# Side-chain requirements of a nanobody against a pili assembly chaperone

The target is a pili assembly chaperone from the Pseudomonas syringae group.

Target sequence: MRMFSQWRAALSLTFFVSMTLATHANASVVMNGTRVIFPASANEKTLQFSNEGQPPYAVQIWLDKGDVNSTAATADAPIVANPPVFRINANSGQSVRLIKTANNLPTDRESLLNLNFLQVPALQAGADQANRLLITTVSRLKVFYRPDHLQGDPERLAEQLTFKREFKDGQHQVRVDNPTGYFAVIRDARLSQGDRTAPLAESVVLAPFSSLSWPIPTHAQWLSPASRVTVTLVNDYGADVTQQSPLGQ

Starting nanobody, numbered sequentially along the chain: EVQLAESGGGLVEPGGSLRLSCAASGRIDGAVLAGWGRQAPGKQRELVATIVGVVITFYVDSVKGRFTISRDNAKNTVYLQMNSLKPEDTAVYYCNALNKRKENDLRSSWGQGTQVTVSS

Co-folded model of the target and the binder:
């Protein structure tokens, strides 16, 4: 009993230190976390930003519905940031409220929105153009607007994807189906059999209730009924989840 | 492409004031930040002031308290008010805009410059 409580205390301290060290050291201003889950039932969600660099930064935040060319002036998501522009000193934090506005987003599936933040360092004596461009950046993070009671289970999303072999237009393909109401963020997918692998896809976002087809490389002539698909998804916490699934006929 | 046009340079005595203006011409897709740089004879161009949105400003120490950057988004114009001018402020002044193009691609645009000369 006493050894268990000491072990739990030590494990909790170690876990806390490890989570603190997981922040991005190669960006000066970072958001805590790599994506946002925004429950549709919530009116707001608070994000935490921190400046891990030495100069003060100005930060500007805007959200869009998928326009990769968006700016603060063209922001179109039904979520606004407050404050939308702020100064953040070295080794300081800033809380930002994401506030839901009126919208007609679907209630049977997730919607994918994007949070952008521009970080601009304070000017220093002797600064030149090359240094300013290197440390002025825009970061773009996924925001999943998530209704309640969606089809599927986000903690087991990789298991719920299905893969079927197709032959279409002279091409062998893998069809992936997402039968869930959740976005599947696929880091990569590979065809495998024993020690043999062949790439199928890389950096794919598969929408709710949708499918894609991926060409099978011509060098994968070892394809058989025993072949499998290994898919790696990014989960709600930003971690990789790898699943090996049968390739159906 | 954003094109920038500076105006308001000239000859002024030490202690005097000038107001530089920078107007965009052609299509503009919203600069995510604006600024002013200067290049003195024989020196590299340096940024002296930047503005993010309409409220967050940064200055180099040599101009802080004397120069003020401001932005009028309705007119798509950036200003630099220069007070208490010194001979050391003599330079060609360039307007700068940093535009977001594709996703995270930032593109810097500079004007042609306007001469500011501070001499007795």
């Amino acid at each position: 009993m006493r050894m268990f409580s000491q072990w739990r205390a030590a494990l909790s301290l170690t876990f806390f230190v490890s989570m603190t060290l997981a922040t991005h050291a190669n960006a000066s201003v970072v958001m805590n976390g790599t994506r946002v889950i925004f429950p549709a039932s919530a009116n707001e969600k608070t994000l935490q930003f921190s400046n891990e660099g030495q100069p003060p930064y100005a930060v500007q935040i805007w959200l869009d519905k998928g326009d990769v060319n968006s700016t603060a002036a063209t922001a179109d998501a039904p979520i606004v940031a407050n404050p939308p522009v702020f100064r953040i000193n070295a080794n300081s934090g800033q809380s930002v409220r994401l506030i839901k506005t009126a919208n007609n987003l679907p209630t049977d599936r997730e919607s994918l929105l994007n949070l952008n933040f521009l970080q601009v360092p304070a000017l220093q004596a002797g600064a030149d153009q090359a240094n300013r461009l290197l440390i002025t950046t825009v970061s773009r993070l996924k925001v999943f607007y998530r209704p309640d009671h969606l089809q599927g289970d986000p903690e087991r999303l990789a298991e719920q994807l299905t893969f079927k072999r197709e032959f279409k237009d002279g091409q062998h393909q893998v069809r992936v189906d997402n039968p869930t109401g959740y976005f599947a963020v696929i880091r990569d997918a590979r065809l495998s059999q024993g020690d043999r692998t062949a790439p199928l896809a890389e950096s794919v976002v598969l929408a709710p209730f949708s499918s894609l087809s991926w060409p099978i490389p011509t060098h994968a002539q070892w394809l058989s009924p025993a072949s499998r698909v290994t898919v790696t998804l990014v989960n709600d916490y930003g971690a990789d989840v790898t699943q090996q699934s049968p390739l159906g006929q | 492409e954003v094109q920038l046009a500076e105006s308001g340079g000239g000859l002024v005595e030490p202690g005097g004031s000038l107001r530089l203006s920078c107007a965009a011409s052609g299509r503009i897709d919203g600069a995510v930040l604006a600024g002013w740089g200067r290049q003195a004879p024989g020196k590299q161009r340096e940024l002296v002031a930047t503005i993010v949105g309409v409220v967050i400003t940064f200055y180099v120490d040599s101009v802080k308290g004397r120069f003020t950057i401001s932005r009028d988004n309705a007119k798509n114009t950036v200003y630099l008010q220069m007070n208490s001018l010194k001979p050391e402020d003599t330079a060609v002044y360039y307007c700068n805009a940093l535009n977001k193009r594709k996703e995270n691609d930032l593109r810097s645009s500079w004007g042609q410059g306007t001469q500011v000369t501070v001499s007795s």

All structures and outcomes below are computed predictions, plausible but untested by experiment.

## CDR2 and the surface around target Arg87 and Leu123

The first variant, Ile56Tyr + Thr57Trp, is predicted to strongly destabilize the complex relative to the starting design, which serves as the reference. In CDR2, Ile56 rests against target Ala58, Phe86 and Arg87, while the Thr57 backbone hydrogen-bonds to that arginine. Adjacent aromatic rings may be too bulky here, but the variant cannot be placed reliably enough to tell.

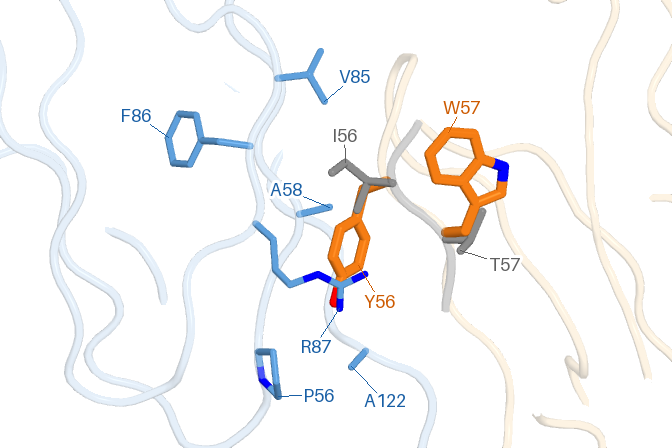
Ile56Tyr + Thr57Trp overlaid on the reference pose, with old side chains in gray, new ones in orange, and target residues including Ala58, Phe86 and Arg87 in blue. In every panel, a dashed line is a polar contact in that particular model; the discussion ignores those that don't recur across predictions.

Phe58Leu + Tyr59Phe is computed to be highly unfavorable. Binder Phe58 spans target Tyr57, Ala58, Arg87 and Pro121 through Leu123, whereas leucine reaches only Ala58, Val120 and Leu123. Either ring at position 59 merely grazes the target. Losses elsewhere, including the contact of binder Lys100 with target Trp62, suggest a disturbance extending beyond CDR2.

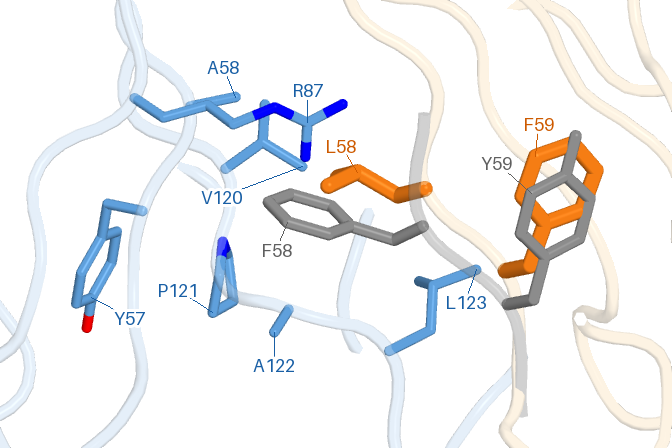
Phe58Leu + Tyr59Phe beside target Tyr57, Ala58, Arg87 and Leu123.

For Phe58Asp + Leu98Ile, the predicted effect is positive. Aspartate gives up much of the ring's reach but stays against target Ala122 and Leu123 and adds a hydrogen bond to the Leu123 backbone. Ile98 only brushes target Thr136, where leucine had packed. A carboxylate accepting a bond from a loop amide plausibly repays the lost packing, although neither substitution is tested alone. This variant becomes the reference.

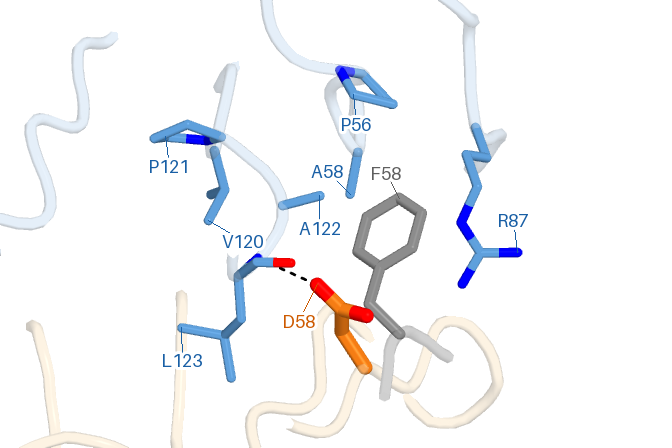
Phe58Asp with target Arg87, Ala122 and Leu123.

Asp29Gln + Gly53Glu + Asp58Asn has a large negative predicted effect. Position 29 remains peripheral, and Glu53 gains a hydrogen bond to target Gln60 and contact with Val85. Asn58 bonds to target Arg87 instead of the Leu123 backbone. The new polar contacts may be poor replacements for the hold on that loop.

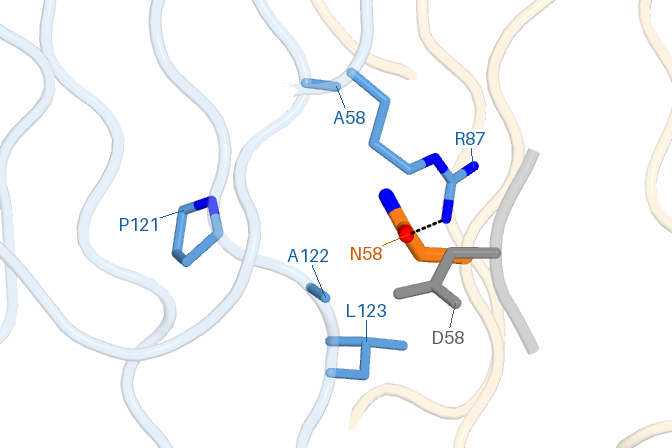
Asp58Asn among target Arg87, Ala122 and Leu123.

## The CDR loops and the strand around target Val138

Asp29Ser + Ile56Glu + Asn104His is predicted to destabilize the complex severely. Ser29 hardly meets the target. Glu56 and Asp58 form salt bridges with target Arg87, but the isoleucine's packing on target Ala58 and Phe86 disappears. In CDR3, His104 lacks the asparagine's hydrogen bond to the target Val138 backbone, and Lys100 leaves target Trp62. Charge pairing apparently cannot offset these losses.

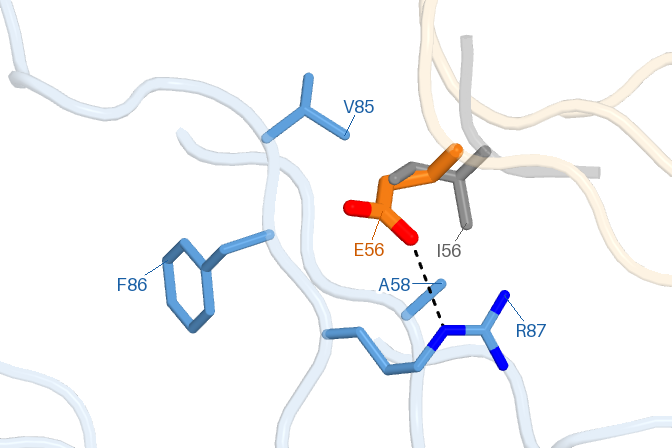
Ile56Glu near target Ala58, Val85, Phe86 and Arg87.

The pair Asp58Tyr + Asp105Ser is computed to be very unfavorable, and no dependable binding arrangement emerges. Binder Asp105 has no stable target contact to lose, so removal of the bond between Asp58 and target Leu123 is the likelier cause.

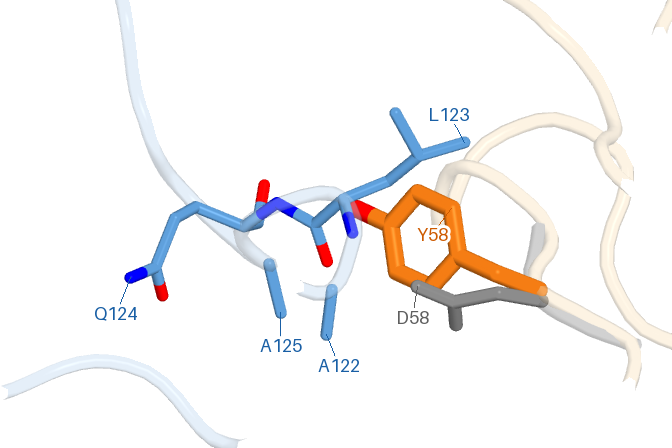
Asp58Tyr superimposed on the reference pose, alongside target Ala122 through Ala125.

With Leu33Gly + Ile98Pro + Asn104Tyr, the predicted effect is strongly negative. In the reference, Leu33 covers target Val120, Ile98 skims target Thr136, and Asn104 bonds to target Val138. The new contacts are uncertain, but glycine removes a hydrophobic side chain, proline constrains the backbone, and tyrosine is probably too long to reproduce the asparagine's bond.

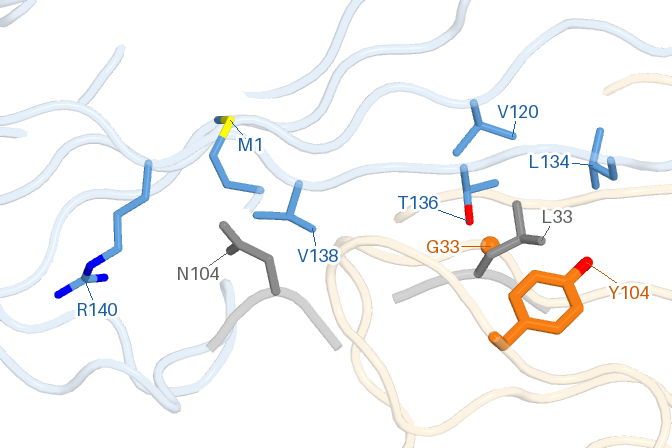
Asn104Tyr and Leu33Gly on the reference pose, with target Val120, Thr136 and Val138.

Leu33Ala + Gly53Pro + Arg101Ile is predicted to destabilize the complex greatly, leaving its geometry unresolved. Binder Gly53 and Arg101 had only glancing contact with target Gln60 and Asn69, respectively. Alanine may be too short to cover target Val120 as leucine does, or proline may distort CDR2.

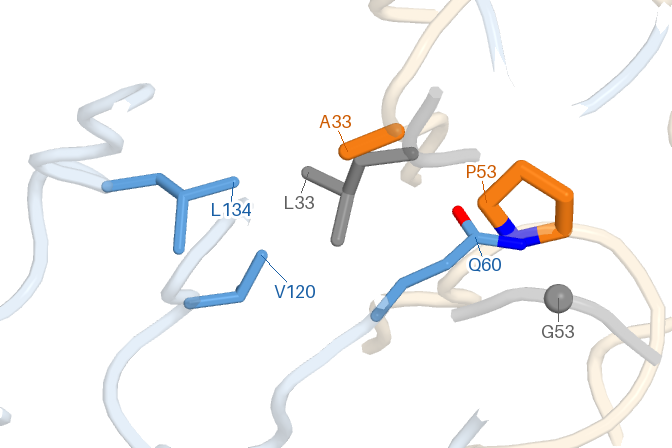
Leu33Ala and Gly53Pro with target Gln60, Val120 and Leu134.

Combining Asp58Asn + Asn104Pro is computed to be highly unfavorable and yields no trustworthy placement. Both original side chains bond to the target backbone, at Leu123 and Val138. Proline has no polar side chain, and Asn58 chose a different partner earlier, so both attachments may be compromised.

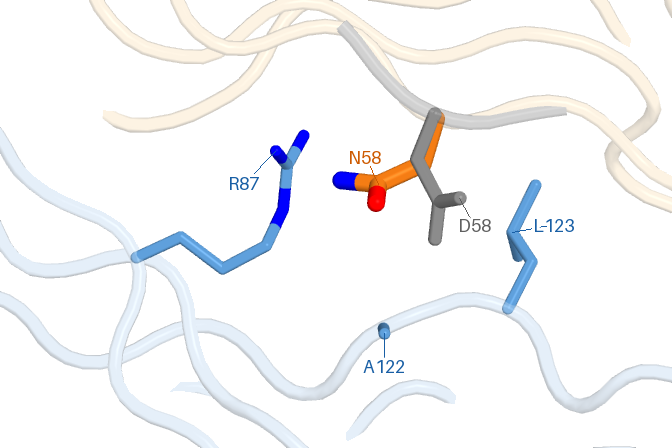
Asp58Asn overlaid on the reference pose near target Arg87, Ala122 and Leu123.

The predicted effect of Arg101Tyr + Asp105Trp + Leu106Tyr is negative. Tyr101 finds no lasting partner, while Trp105 adds packing on target Ile135 and Thr137. Where Leu106 packed on target Thr136, Tyr106 pairs with it backbone to backbone and lies against Val138. The binder shifts and gains further main-chain bonds, but Lys100 loses target Trp62, Ser70 and Val138. Better backbone pairing seems not to compensate for displacing the lysine.

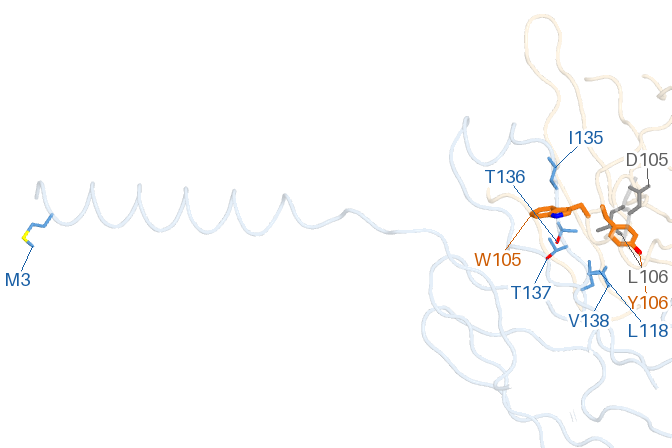
Leu106Tyr and Asp105Trp along target Ile135 through Val138.

## Hydrophobic contacts near target Ala58 and Leu118

Gly30Ser + Ala34Asp + Val52Leu is predicted to stabilize the complex. Val52 touched target Ala58 and Val120, whereas the longer leucine lies across Ala58, Val59, Gln60 and Val85. Ser30 only skims target Thr71 and Asp34 has no steady contact, yet neighboring CDR1 residues Asp29 and Val32 now engage Thr71, with Asp29 also reaching target Thr74. Fuller packing on the strands and a better seated CDR1 may both contribute. All three substitutions pass into the new reference.

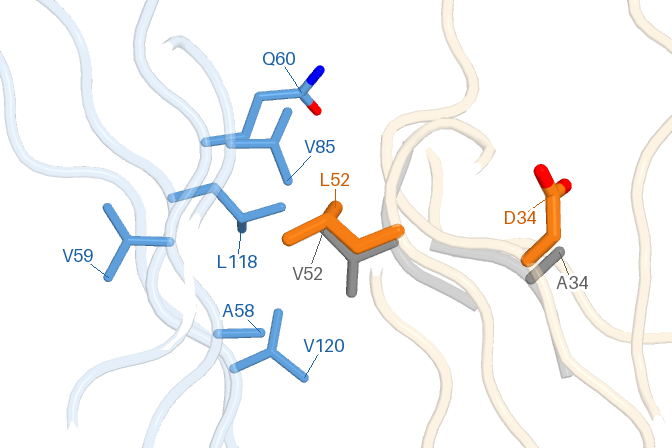
Val52Leu and Ala34Asp with target Ala58, Val59, Gln60 and Val85.

Ser30Asp + Leu52Asn + Leu106Phe is computed to be strongly unfavorable, with no reliable arrangement to inspect. Ser30 had little contact, but asparagine puts a polar amide where Leu52 covered a largely nonpolar patch. Phenylalanine may also fit poorly where Leu106 lay along target Thr136 through Val138.

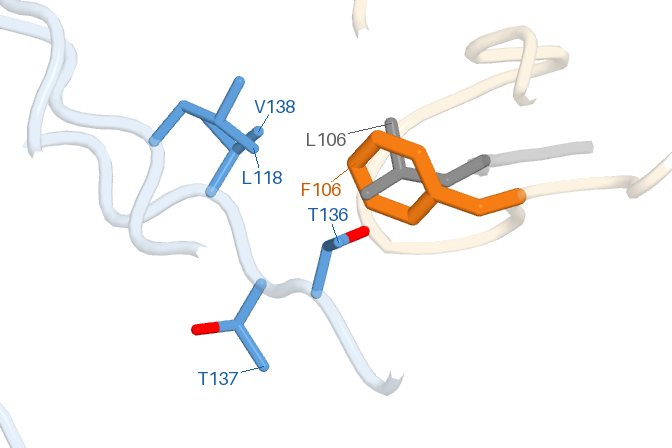
Leu106Phe beside target Leu118, Thr136, Thr137 and Val138.

For Leu52Asn + Tyr59Asp + Asn104Leu, the predicted effect is large and negative. The binder's position is again uncertain. Tyr59 was marginal to the interface, so a plausible explanation is mismatched polarity: position 52 becomes polar where it packed, and position 104 becomes nonpolar where it bonded to target Val138.

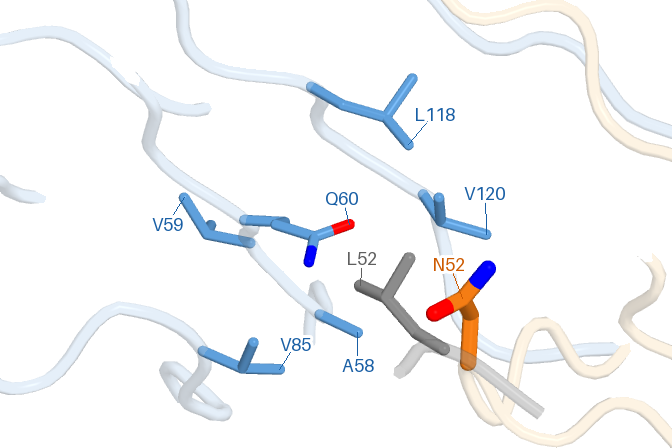
Leu52Asn on the reference pose, facing target Ala58, Gln60 and Val85.

Val32Thr + Arg101Lys + Leu106Pro is predicted to destabilize the complex severely. Thr32 loses the valine's contacts with target Thr71 and Leu118, Lys101 has no steady partner, and Pro106 meets target Leu134 instead of Thr136 through Val138. The binder shifts, gaining framework contacts with target Ala127 and Ala130 while Lys100 separates from target Trp62 and Val68. Either added polarity in CDR1 or a kink in CDR3 could be responsible.

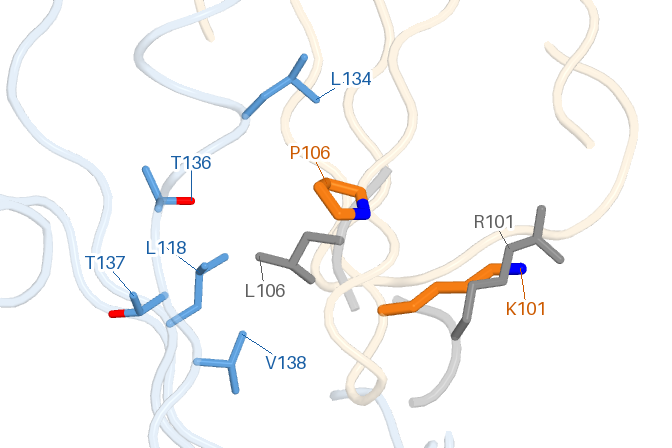
Leu106Pro and Arg101Lys with target Leu134, Thr136 and Val138.

Ile56Leu + Asp58Ala + Leu106His is computed to be very unfavorable, and its contacts cannot be assigned with confidence. Alanine cannot make the aspartate's bond to target Leu123. The other substitutions may disturb packing, that of Ile56 on target Ala58, Val85 and Phe86 and that of Leu106 on target Thr136 through Val138.

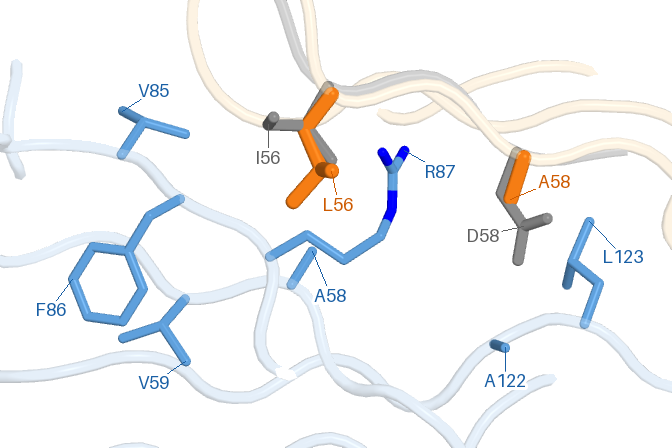
Ile56Leu and Asp58Ala superimposed on the reference pose, with target Val85, Phe86, Ala122 and Leu123.

## The interface as a whole

The best design carries Gly30Ser + Ala34Asp + Val52Leu + Phe58Asp + Leu98Ile. It is computed to be far more favorable than the start, and its interface is modelled with confidence.

Final sequence: EVQLAESGGGLVEPGGSLRLSCAASGRIDSAVLDGWGRQAPGKQRELVATILGVVITDYVDSVKGRFTISRDNAKNTVYLQMNSLKPEDTAVYYCNAINKRKENDLRSSWGQGTQVTVSS

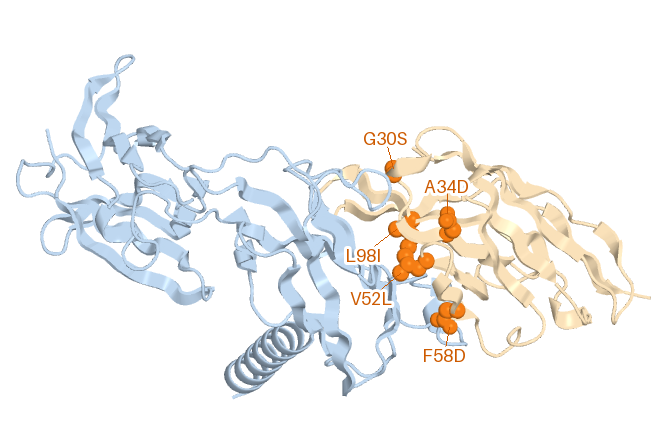
The final complex, with the target in pale blue, the binder in pale orange, and side chains that differ from the start as orange spheres.

The predictions favor aliphatic side chains against the target's strands: Val32 and Leu33 on target Leu118 and Val120, Leu52 and Ile56 around target Ala58 and Val85, and Leu106 along target Thr136 through Val138. Binder Leu47, Thr50 and Val60 add packing on target Leu123.

They also favor polar side chains that reach the target backbone: Asp58 to target Leu123, Asn104 to target Val138, and Lys100 to target Val68 and Ser70. The lysine's contact with target Trp62 appears worth preserving, since every variant seen to lose it fares worse.

Because substitutions always come in groups, single-position preferences remain inferences. With that limit, the predictions argue against shortening Leu33, making the packing positions polar, replacing Asp58, Asn104 or Leu106, and introducing prolines or large aromatics at the loop positions tried. Extra salt bridges and hydrogen bonds are not expected to help when they come at the cost of these central contacts.